Designing a minibinder for a CopG family transcriptional regulator

The target was a CopG family transcriptional regulator from Hyphomicrobiales, possibly just one domain of it.

Target sequence: MFVTGAFAAGLMAAPAAHAEGVKPPMTVIKSPWCGCCTAWVEIAETAGYTVKIVHREDFVPLKRQHGVPDDLAACHTVLVDQYVVEGHVPLEAVDRLLSERPEIRGIAVAGMPAGSPGMGDHGDAYDVVTFQPGTVEGSTVWMSVPAH

Starting binder sequence: DLRRRQENIYNKTMNAINRGDLKAAAYYYMPYLIEAVRFGRPGSPIYERAEELRREMLRRLEELKARQ

Here is the predicted structure of the unmutated complex.
Amino acid sequence: MFVTGAFAAGLMAAPAAHAEGVKPPMTVIKSPWCGCCTAWVEIAETAGYTVKIVHREDFVPLKRQHGVPDDLAACHTVLVDQYVVEGHVPLEAVDRLLSERPEIRGIAVAGMPAGSPGMGDHGDAYDVVTFQPGTVEGSTVWMSVPAH
Amino acid sequence: DLRRRQENIYNKTMNAINRGDLKAAAYYYMPYLIEAVRFGRPGSPIYERAEELRREMLRRLEELKARQ
């Protein structure tokens, strides 16, 4: 009554090819004086990024040259592919940025919030926000990090 | 308030410089510089004080290196 066909079980999703991929390299522009920037770099390296550190005493004008609004300035500036990542941004937020590739200049964690990556384990809530070149106009929340 | 926070950070940075604790000095200097960028304006006192702290850290570093 019923015909049973065997068919090849060969349609497995490729094992997460992402596990074999190389993450884009990062260039981290920082003051020679910034120890917390070094802590962030170590976290990024542990997450699988290759990091080149560029020490510049004139890193503030370079932030502006790369389109970081002053309101969102932090202790270090990261260049990765076409994006700018400003400050102690969680690597999950960077991974999402590079996956979704929105039409923005970058994402930022303004200042140096306690509890952000490289700034200790505990702190108040903070946001990762988007930005367009040189302005906070049209900025949106990219990721909300609760107090912890 | 904002002005009080900035003055406290400045004082902590300078005190660390004066005692030769350049790790602590750098730790406080970076937040002060970022306050100047976010809330100050070019030519404002906070920008000038940030430059003063940078120069004092460099001076102190050279003094400590000369003793080795």
């Amino acid at each position: 009554m019923f015909v049973t066909g065997a068919f090849a079980a060969g349609l497995m999703a490729a094992p997460a090819a992402h596990a074999e991929g190389v993450k884009p390299p990062m260039t981290v522009i920082k003051s020679p004086w910034c120890g917390c920037c070094t802590a962030w770099v170590e976290i990024a390296e542990t997450a699988g990024y290759t990091v080149k550190i560029v020490h510049r005493e004139d890193f503030v004008p370079l932030k502006r040259q790369h389109g970081v609004p002053d309101d969102l300035a932090a202790c270090h500036t990261v260049l990765v592919d076409q994006y700018v990542v400003e400050g102690h941004v969680p690597l999950e937020a960077v991974d999402r940025l590079l996956s979704e590739r929105p039409e923005i200049r970058g994402i930022a964690v303004a200042g140096m919030p306690a509890g952000s990556p490289g700034m200790g384990d505990h702190g108040d809530a903070y946001d990762v926000v988007t930005f367009q070149p040189g302005t906070v106009e049209g900025s949106t929340v990219w990721m909300s990090v609760p107090a912890h | 308030d904002l002005r009080r926070r900035q003055e406290n950070i400045y004082n902590k940075t300078m005190n660390a410089i004066n005692r030769g604790d350049l790790k602590a000095a750098a730790y406080y200097y970076m937040p002060y510089l970022i306050e100047a960028v976010r809330f100050g304006r070019p030519g404002s006192p906070i920008y000038e004080r940030a430059e003063e702290l940078r120069r004092e850290m460099l001076r102190r570093l050279e003094e400590l290196k000369a003793r080795q």

Every structure and binding outcome here was computed, and nothing was measured.

1. The first design mutated the binder's Leu33 to Gly and Tyr47 to Arg. Predicted binding was far weaker than for the starting binder, which remained the working design. Leu33, in helix 2, had rested against the target's Phe59 and Val60, while Tyr47, in helix 3, had hydrogen-bonded to the target's Arg64. The variant could not be placed reliably. Glycine removes a hydrophobic side chain and tends to loosen helices, and a new arginine might repel Arg64, so either mutation could be responsible.

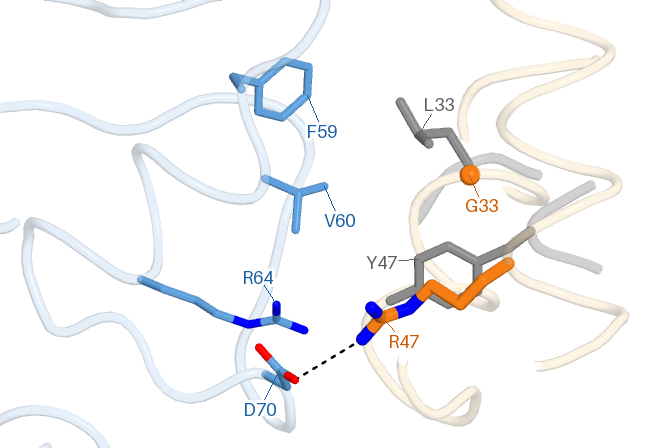
Leu33 to Gly and Tyr47 to Arg near the target's Phe59, Val60 and Arg64, with old side chains gray, new ones orange and target residues blue. In every panel, a dashed line is a polar contact in that particular model; the text follows the consensus of the predictions, so the two can differ.

2. Ala26 to Phe was paired with Arg38 to Thr, and the modelled interface deteriorated sharply. In helix 2, Ala26 had lain against the target's Trp33, and Arg38 had hydrogen-bonded to the backbone of the target's Asp71. The new binding geometry was uncertain. A phenyl ring may crowd the tryptophan, and threonine is probably too short to replace arginine's bond.

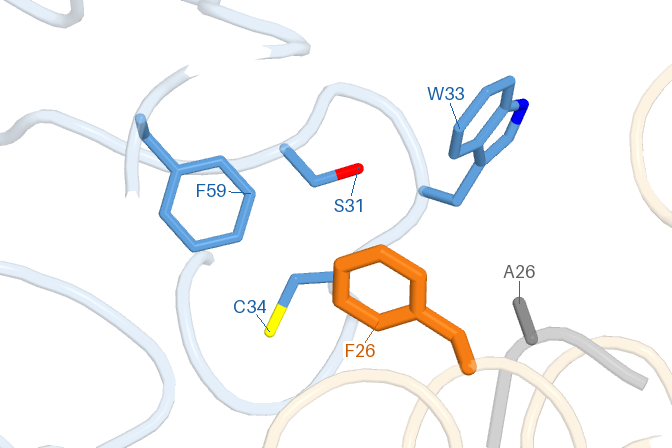
Ala26 to Phe beside the target's Ser31, Trp33 and Cys34.

3. With Met30 to Phe and Ile34 to Leu, the design came out far behind in the prediction. Met30 had nestled among the target's Ser31, Trp33, Cys34, Phe59, Cys75 and Met112, with Ile34 covering the target's Ala74 and Cys75. No dependable arrangement emerged for the variant. Both mutations kept the side chains hydrophobic, which suggests that shape also matters in this patch.

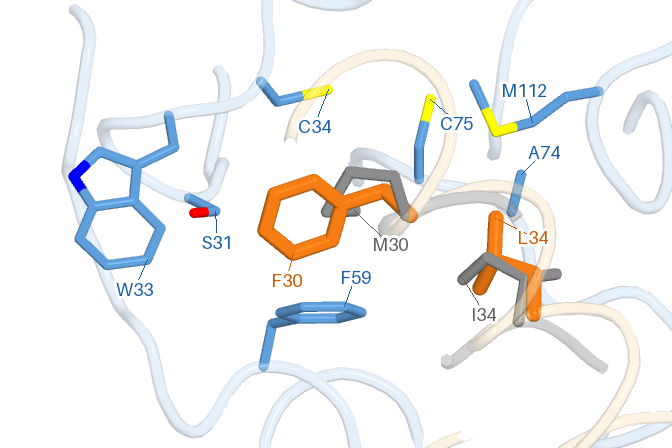
Met30 to Phe and Ile34 to Leu among the target's Cys34, Phe59, Ala74, Cys75 and Met112.

4. Leu33 to Ala together with Arg38 to Gln gave a much poorer predicted binder. Its position on the target was unresolved, leaving only the old contacts as clues. Alanine would cover less of the target's Phe59 and Val60 than leucine had, and glutamine lacks the charge and reach of the arginine that had bonded to the target's Asp71 backbone.

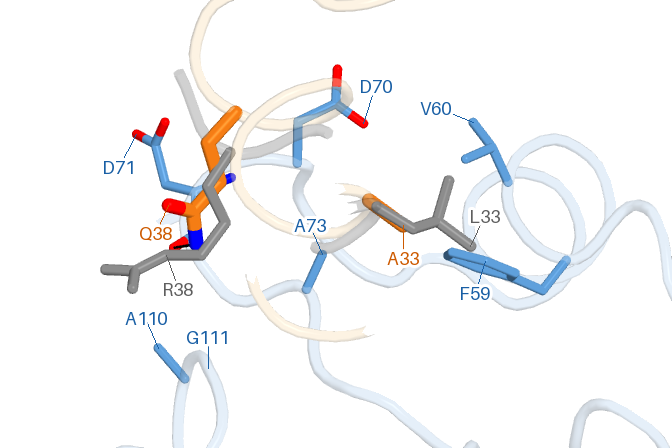
Arg38 to Gln and Leu33 to Ala with the target's Phe59, Val60 and Asp71.

5. Mutating Ala26 to Val and Leu61 to Val made predicted binding much weaker. Both original residues had met the target's Trp33, Ala26 closely and Leu61 only lightly from helix 3. The model offered no trustworthy placement afterwards. Valine adds bulk at position 26, and branching next to the backbone makes it a poorer helix former than either residue it replaced.

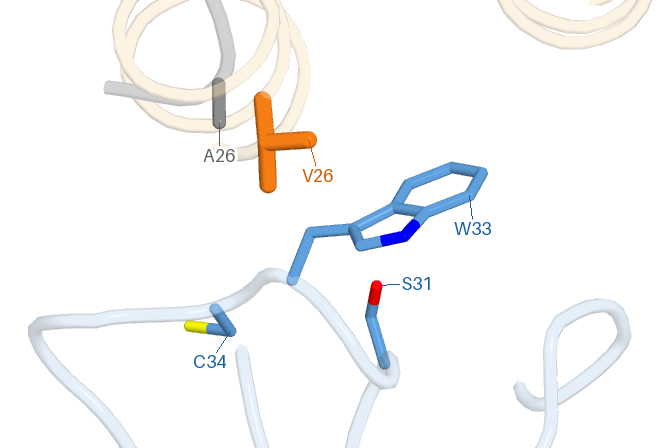
Ala26 to Val next to the target's Ser31, Trp33 and Cys34.

6. This design carried Val37 to Ser and Arg38 to Asn. The modelled interface deteriorated greatly, and how the chains met became unclear. Val37 had fitted between the target's Val60, Asp70 and Ala73. A small polar serine would probably fill that space poorly, while asparagine might fall short of the target's Asp71 backbone.

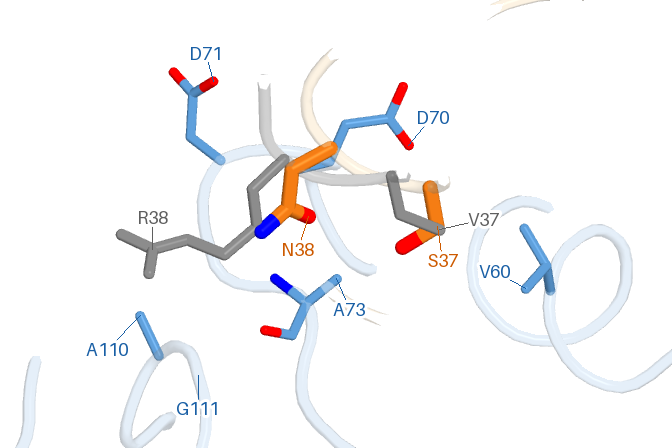
Val37 to Ser and Arg38 to Asn, laid onto the earlier design's pose, with the target's Val60, Asp70, Asp71 and Ala73.

7. Ala26 to Gln and Leu58 to Ile put the design behind in the prediction. Gln26 still lay against the target's Trp33, as alanine had, but in helix 3, Ile58 only grazed the ring that leucine had pressed against. That looser contact may have contributed, although the extra bulk at position 26 could also have mattered.

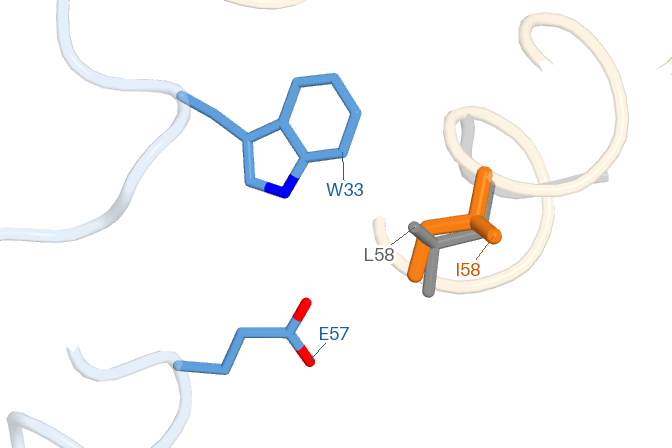
Leu58 to Ile near the target's Trp33 and Glu57.

8. When Met57 to Ile was combined with Leu58 to His, predicted binding was essentially unchanged, and the starting binder stayed the working design. Ile57 preserved methionine's contact with the target's Trp33. His58 only brushed Trp33 and the target's Glu57, but the binder's Arg54 now leaned on the tryptophan, perhaps making up for the lost leucine contact.

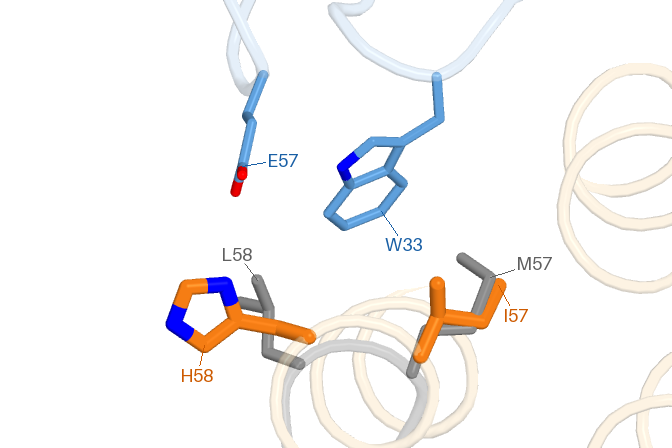
Leu58 to His and Met57 to Ile with the target's Trp33 and Glu57.

9. The mutations Ala26 to Gly and Pro31 to Ala improved the modelled interface, and both entered the working design. Each loosened its own contact, position 26 with the target's Trp33 and position 31 with the target's Met112. The binder's Met30 also left Met112, but its Tyr27 and Ile34 now reached that residue, and Tyr27 met the target's Met119 too. Removing a proline from helix 2 and making room beside Trp33 may have let the helix settle differently, though the two effects were not separated.

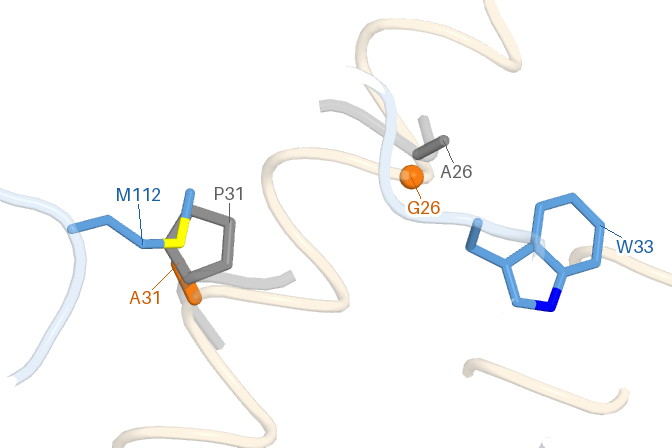
Ala26 to Gly and Pro31 to Ala beside the target's Trp33 and Met112.

10. Arg38 to His with Leu58 to Trp produced a better predicted binder, which became the working design. His38 kept arginine's contacts with the target's Asp71 and Ala73, while the backbone hydrogen bond moved from Asp71 to Ala73. Trp58 retained contact with the target's Trp33 and also lay against, and hydrogen-bonded to, the target's Glu57. A broad ring bearing an NH donor plausibly suits these aromatic and acidic neighbours. Elsewhere, the binder's Leu22 reached Trp33, Met30 regained the target's Met112, and Tyr27 left the target's Met119.

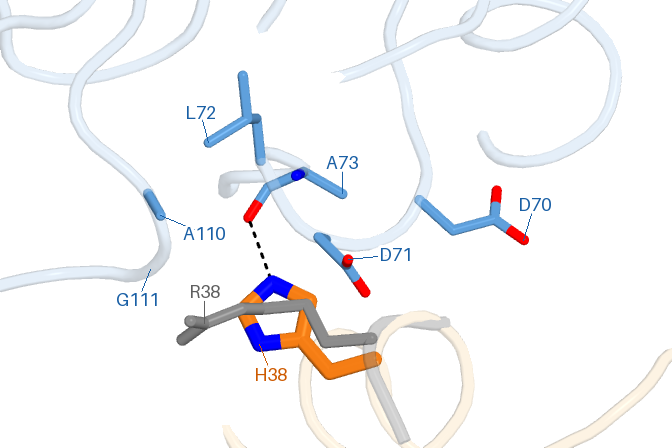
Arg38 to His near the target's Asp70, Asp71 and Ala73.

11. After Val37 to Tyr and Tyr47 to Asp, the design fell far behind the working design in the prediction. Tyr37 kept valine's neighbours on the target, added Lys63 and hydrogen-bonded to the backbone of Val60. Asp47 lost tyrosine's light touch on Val60, and the salt bridge from the binder's Arg54 to the target's Glu57 disappeared. The added contacts did not compensate, possibly because so large a ring displaced the binder.

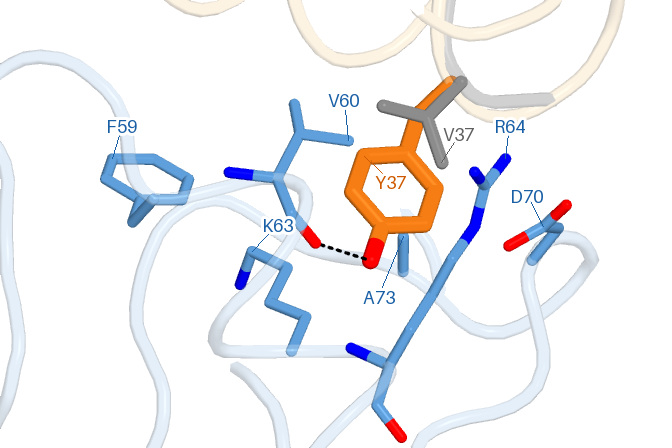
Val37 to Tyr among the target's Val60, Lys63, Asp70 and Ala73.

12. Ile34 to Met and Tyr47 to Thr weakened predicted binding greatly. Met34 met the same target residues as isoleucine, namely Ala74, Cys75, Gly111 and Met112, and Thr47 gave up only a marginal contact with the target's Val60. These contacts do not explain so large a drop. Methionine may fit less snugly, or Tyr47 may help support the binder's own fold.

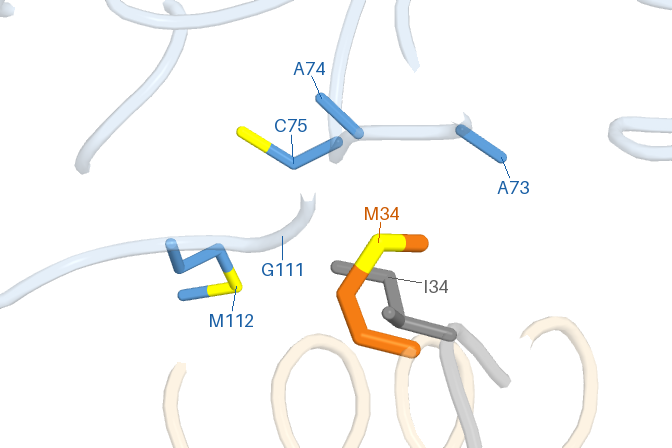
Ile34 to Met with the target's Ala74, Cys75, Gly111 and Met112.

13. The design bearing Met30 to Leu and Arg54 to Gln was a far poorer predicted binder. Leu30 held on to the target's Cys34 and Met112 but lost Ser31, Phe59 and Cys75, suggesting that methionine's long, flexible chain follows this surface better. Gln54 stayed against the target's Glu57 but, being neutral, could not form arginine's salt bridge.

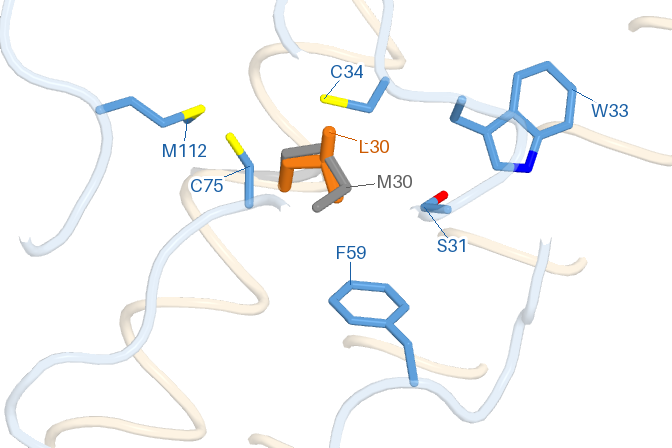
Met30 to Leu amid the target's Ser31, Cys34, Phe59, Cys75 and Met112.

14. With Ala36 to Leu and His38 to Arg, the design came out ahead in the prediction, and both mutations were carried forward. Leu36 reached the target's Val60, which alanine had not, extending the hydrophobic face of helix 2. The restored Arg38 only skimmed the target's Asp70, Asp71 and Ala73, without histidine's hydrogen bond. Meanwhile, the binder's Val37 added the target's Phe59 and Lys63, and its Tyr29 hydrogen-bonded to the target's Glu57. These gains apparently outweighed the loss of the Arg54 salt bridge, of Leu22's contact with the target's Trp33, and of Trp58's close fit against Glu57.

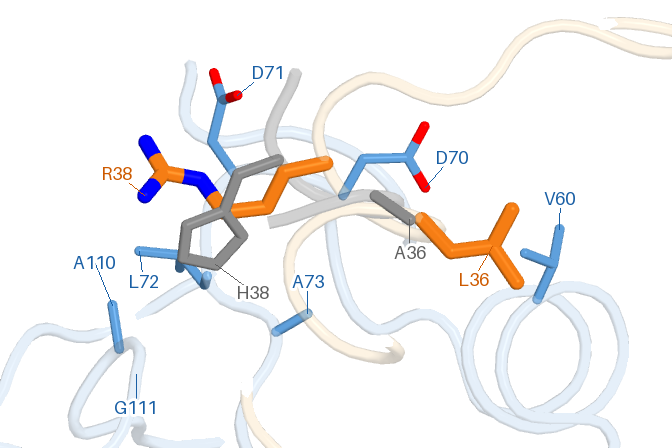
His38 to Arg and Ala36 to Leu with the target's Val60, Asp70, Asp71 and Ala73.

15. Tyr29 to Ile accompanied Ile34 to Lys. The modelled interface deteriorated severely, with no reliable placement of the binder. Tyr29 had both contacted the target's Trp33 and bonded to its Glu57, and isoleucine has neither the ring nor the hydroxyl. Lys34 would bring a charge into the largely nonpolar patch formed by the target's Ala74, Cys75, Gly111 and Met112, which is probably costly.

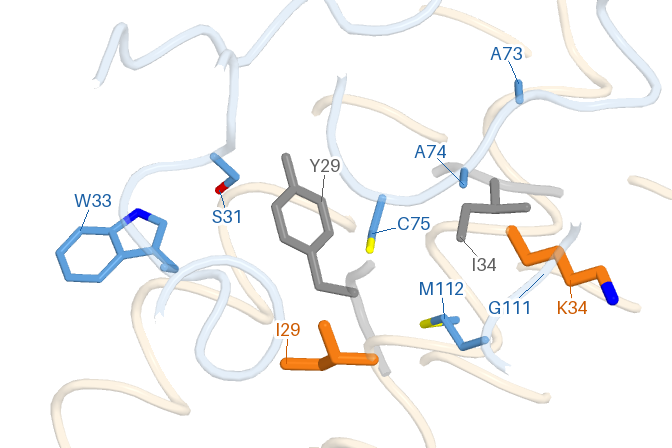
Ile34 to Lys and Tyr29 to Ile with the target's Trp33, Ala74, Cys75 and Met112.

16. Predicted binding for the pair Tyr29 to Phe and Val37 to Met was weaker. Phe29 stayed against the target's Trp33 but had no hydroxyl for the target's Glu57. Met37 kept all of valine's neighbours, yet the binder's Leu36 and Tyr47 came away from the target's Val60, perhaps pushed off by the longer side chain. Arg38 regained its bond to the target's Asp71 backbone and Trp58 lay against Glu57 again, but these gains were not enough.

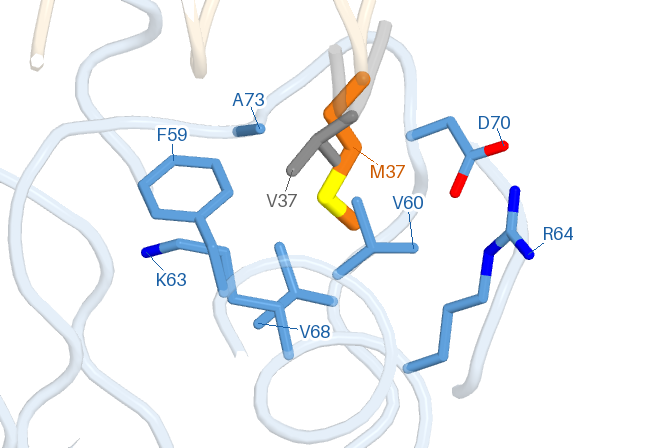
Val37 to Met among the target's Phe59, Val60, Lys63, Asp70 and Ala73.

17. Gly26 to Phe plus Leu33 to Ala left the design far behind in the prediction. Phe26 pressed on the target's Trp33, which glycine had hardly reached, while Ala33 lost leucine's contact with the target's Phe59. The binder's Tyr29 parted from both Trp33 and the target's Glu57, and Tyr27 left the target's Met112, although Arg38 bonded to the target's Asp71 backbone. The new ring may have gained its contact at its neighbours' expense.

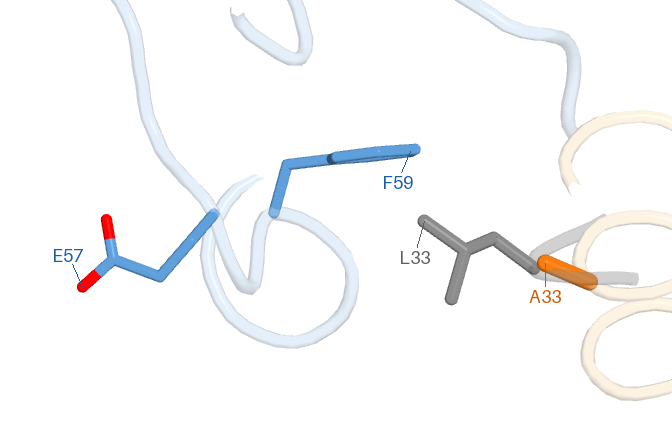
Leu33 to Ala near the target's Glu57 and Phe59.

18. Combining Val37 to Met with Met57 to Leu yielded a much poorer predicted binder. Leu57 maintained contact with the target's Trp33, but Met37 lost the target's Phe59. As in design 16, Arg38 bonded to the target's Asp71 backbone while Leu36 and Tyr47 left the target's Val60, which points to methionine at position 37 as the source of that shift. Tyr29 also lost its bond to the target's Glu57.

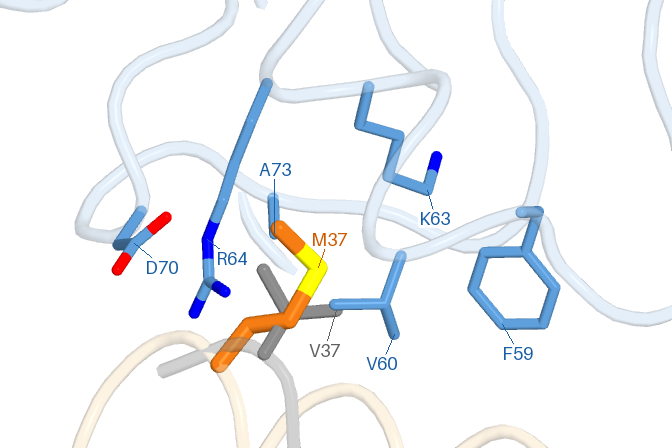
Val37 to Met with the target's Phe59, Val60, Lys63 and Asp70.

19. Under the mutations Leu36 to Ala and Gly40 to Pro, the modelled interface deteriorated. Ala36 no longer reached the target's Val60, and loop position 40 had no lasting target contact as either residue. Tyr29's bond to the target's Glu57 and Val37's contact with the target's Lys63 vanished, while Leu22 returned to the target's Trp33 and Arg38 to its Asp71. This largely reversed the gains of design 14, supporting a role for Leu36, though proline may also have strained the loop.

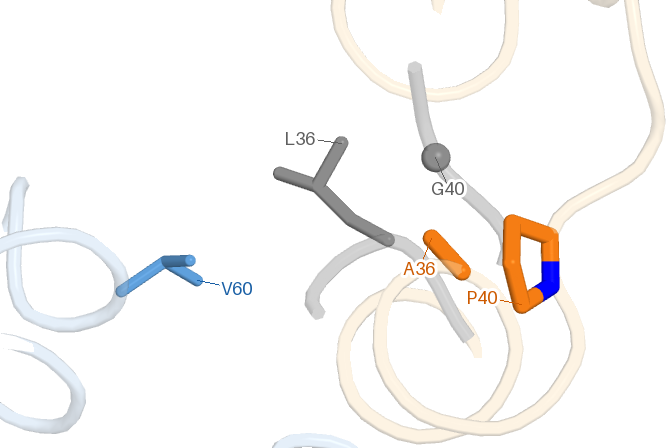
Leu36 to Ala and Gly40 to Pro, with the target's Val60.

Design 14 was the best overall, a far better predicted binder than the start, with a confidently modelled interface. Its net mutations were Ala26 to Gly, Pro31 to Ala, Ala36 to Leu and Leu58 to Trp.

Final binder sequence: DLRRRQENIYNKTMNAINRGDLKAAGYYYMAYLIELVRFGRPGSPIYERAEELRREMWRRLEELKARQ

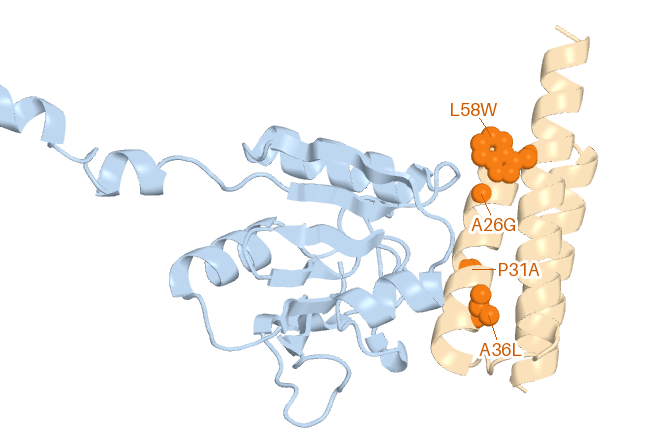
The final complex, with the target pale blue, the binder pale orange and side chains that differ from the start as orange spheres.

The predictions favor a closely fitted hydrophobic face on helix 2, although mutations always came in pairs, so each preference is an inference. That face needs a flexible methionine at position 30 between the target's Cys34, Phe59, Cys75 and Met112, and isoleucine at 34 over the target's Ala74, Cys75 and Gly111. Leucines at 33 and 36 and a compact valine at 37 cover the target's Phe59 and Val60, supported by the binder's Tyr47, while its Tyr27 covers Met112.

Around the target's Trp33, the predictions favor the binder's Tyr29, Met57, Trp58 and Leu61, with the aromatic residues at 29 and 58 also hydrogen-bonding to the target's Glu57 and the binder's Arg54 lying alongside it. Glycine at 26 and alanine at 31 worked well together, and position 38 accommodated arginine or histidine.

The predictions argue against added bulk at 26, small residues at 33, a charge at 34, reshaping the side chains at 30, 34 or 37, and removing the tyrosines at 29 or 47. A new contact should be judged by what happens to its neighbours, since several designs gained one and still came out behind in the prediction.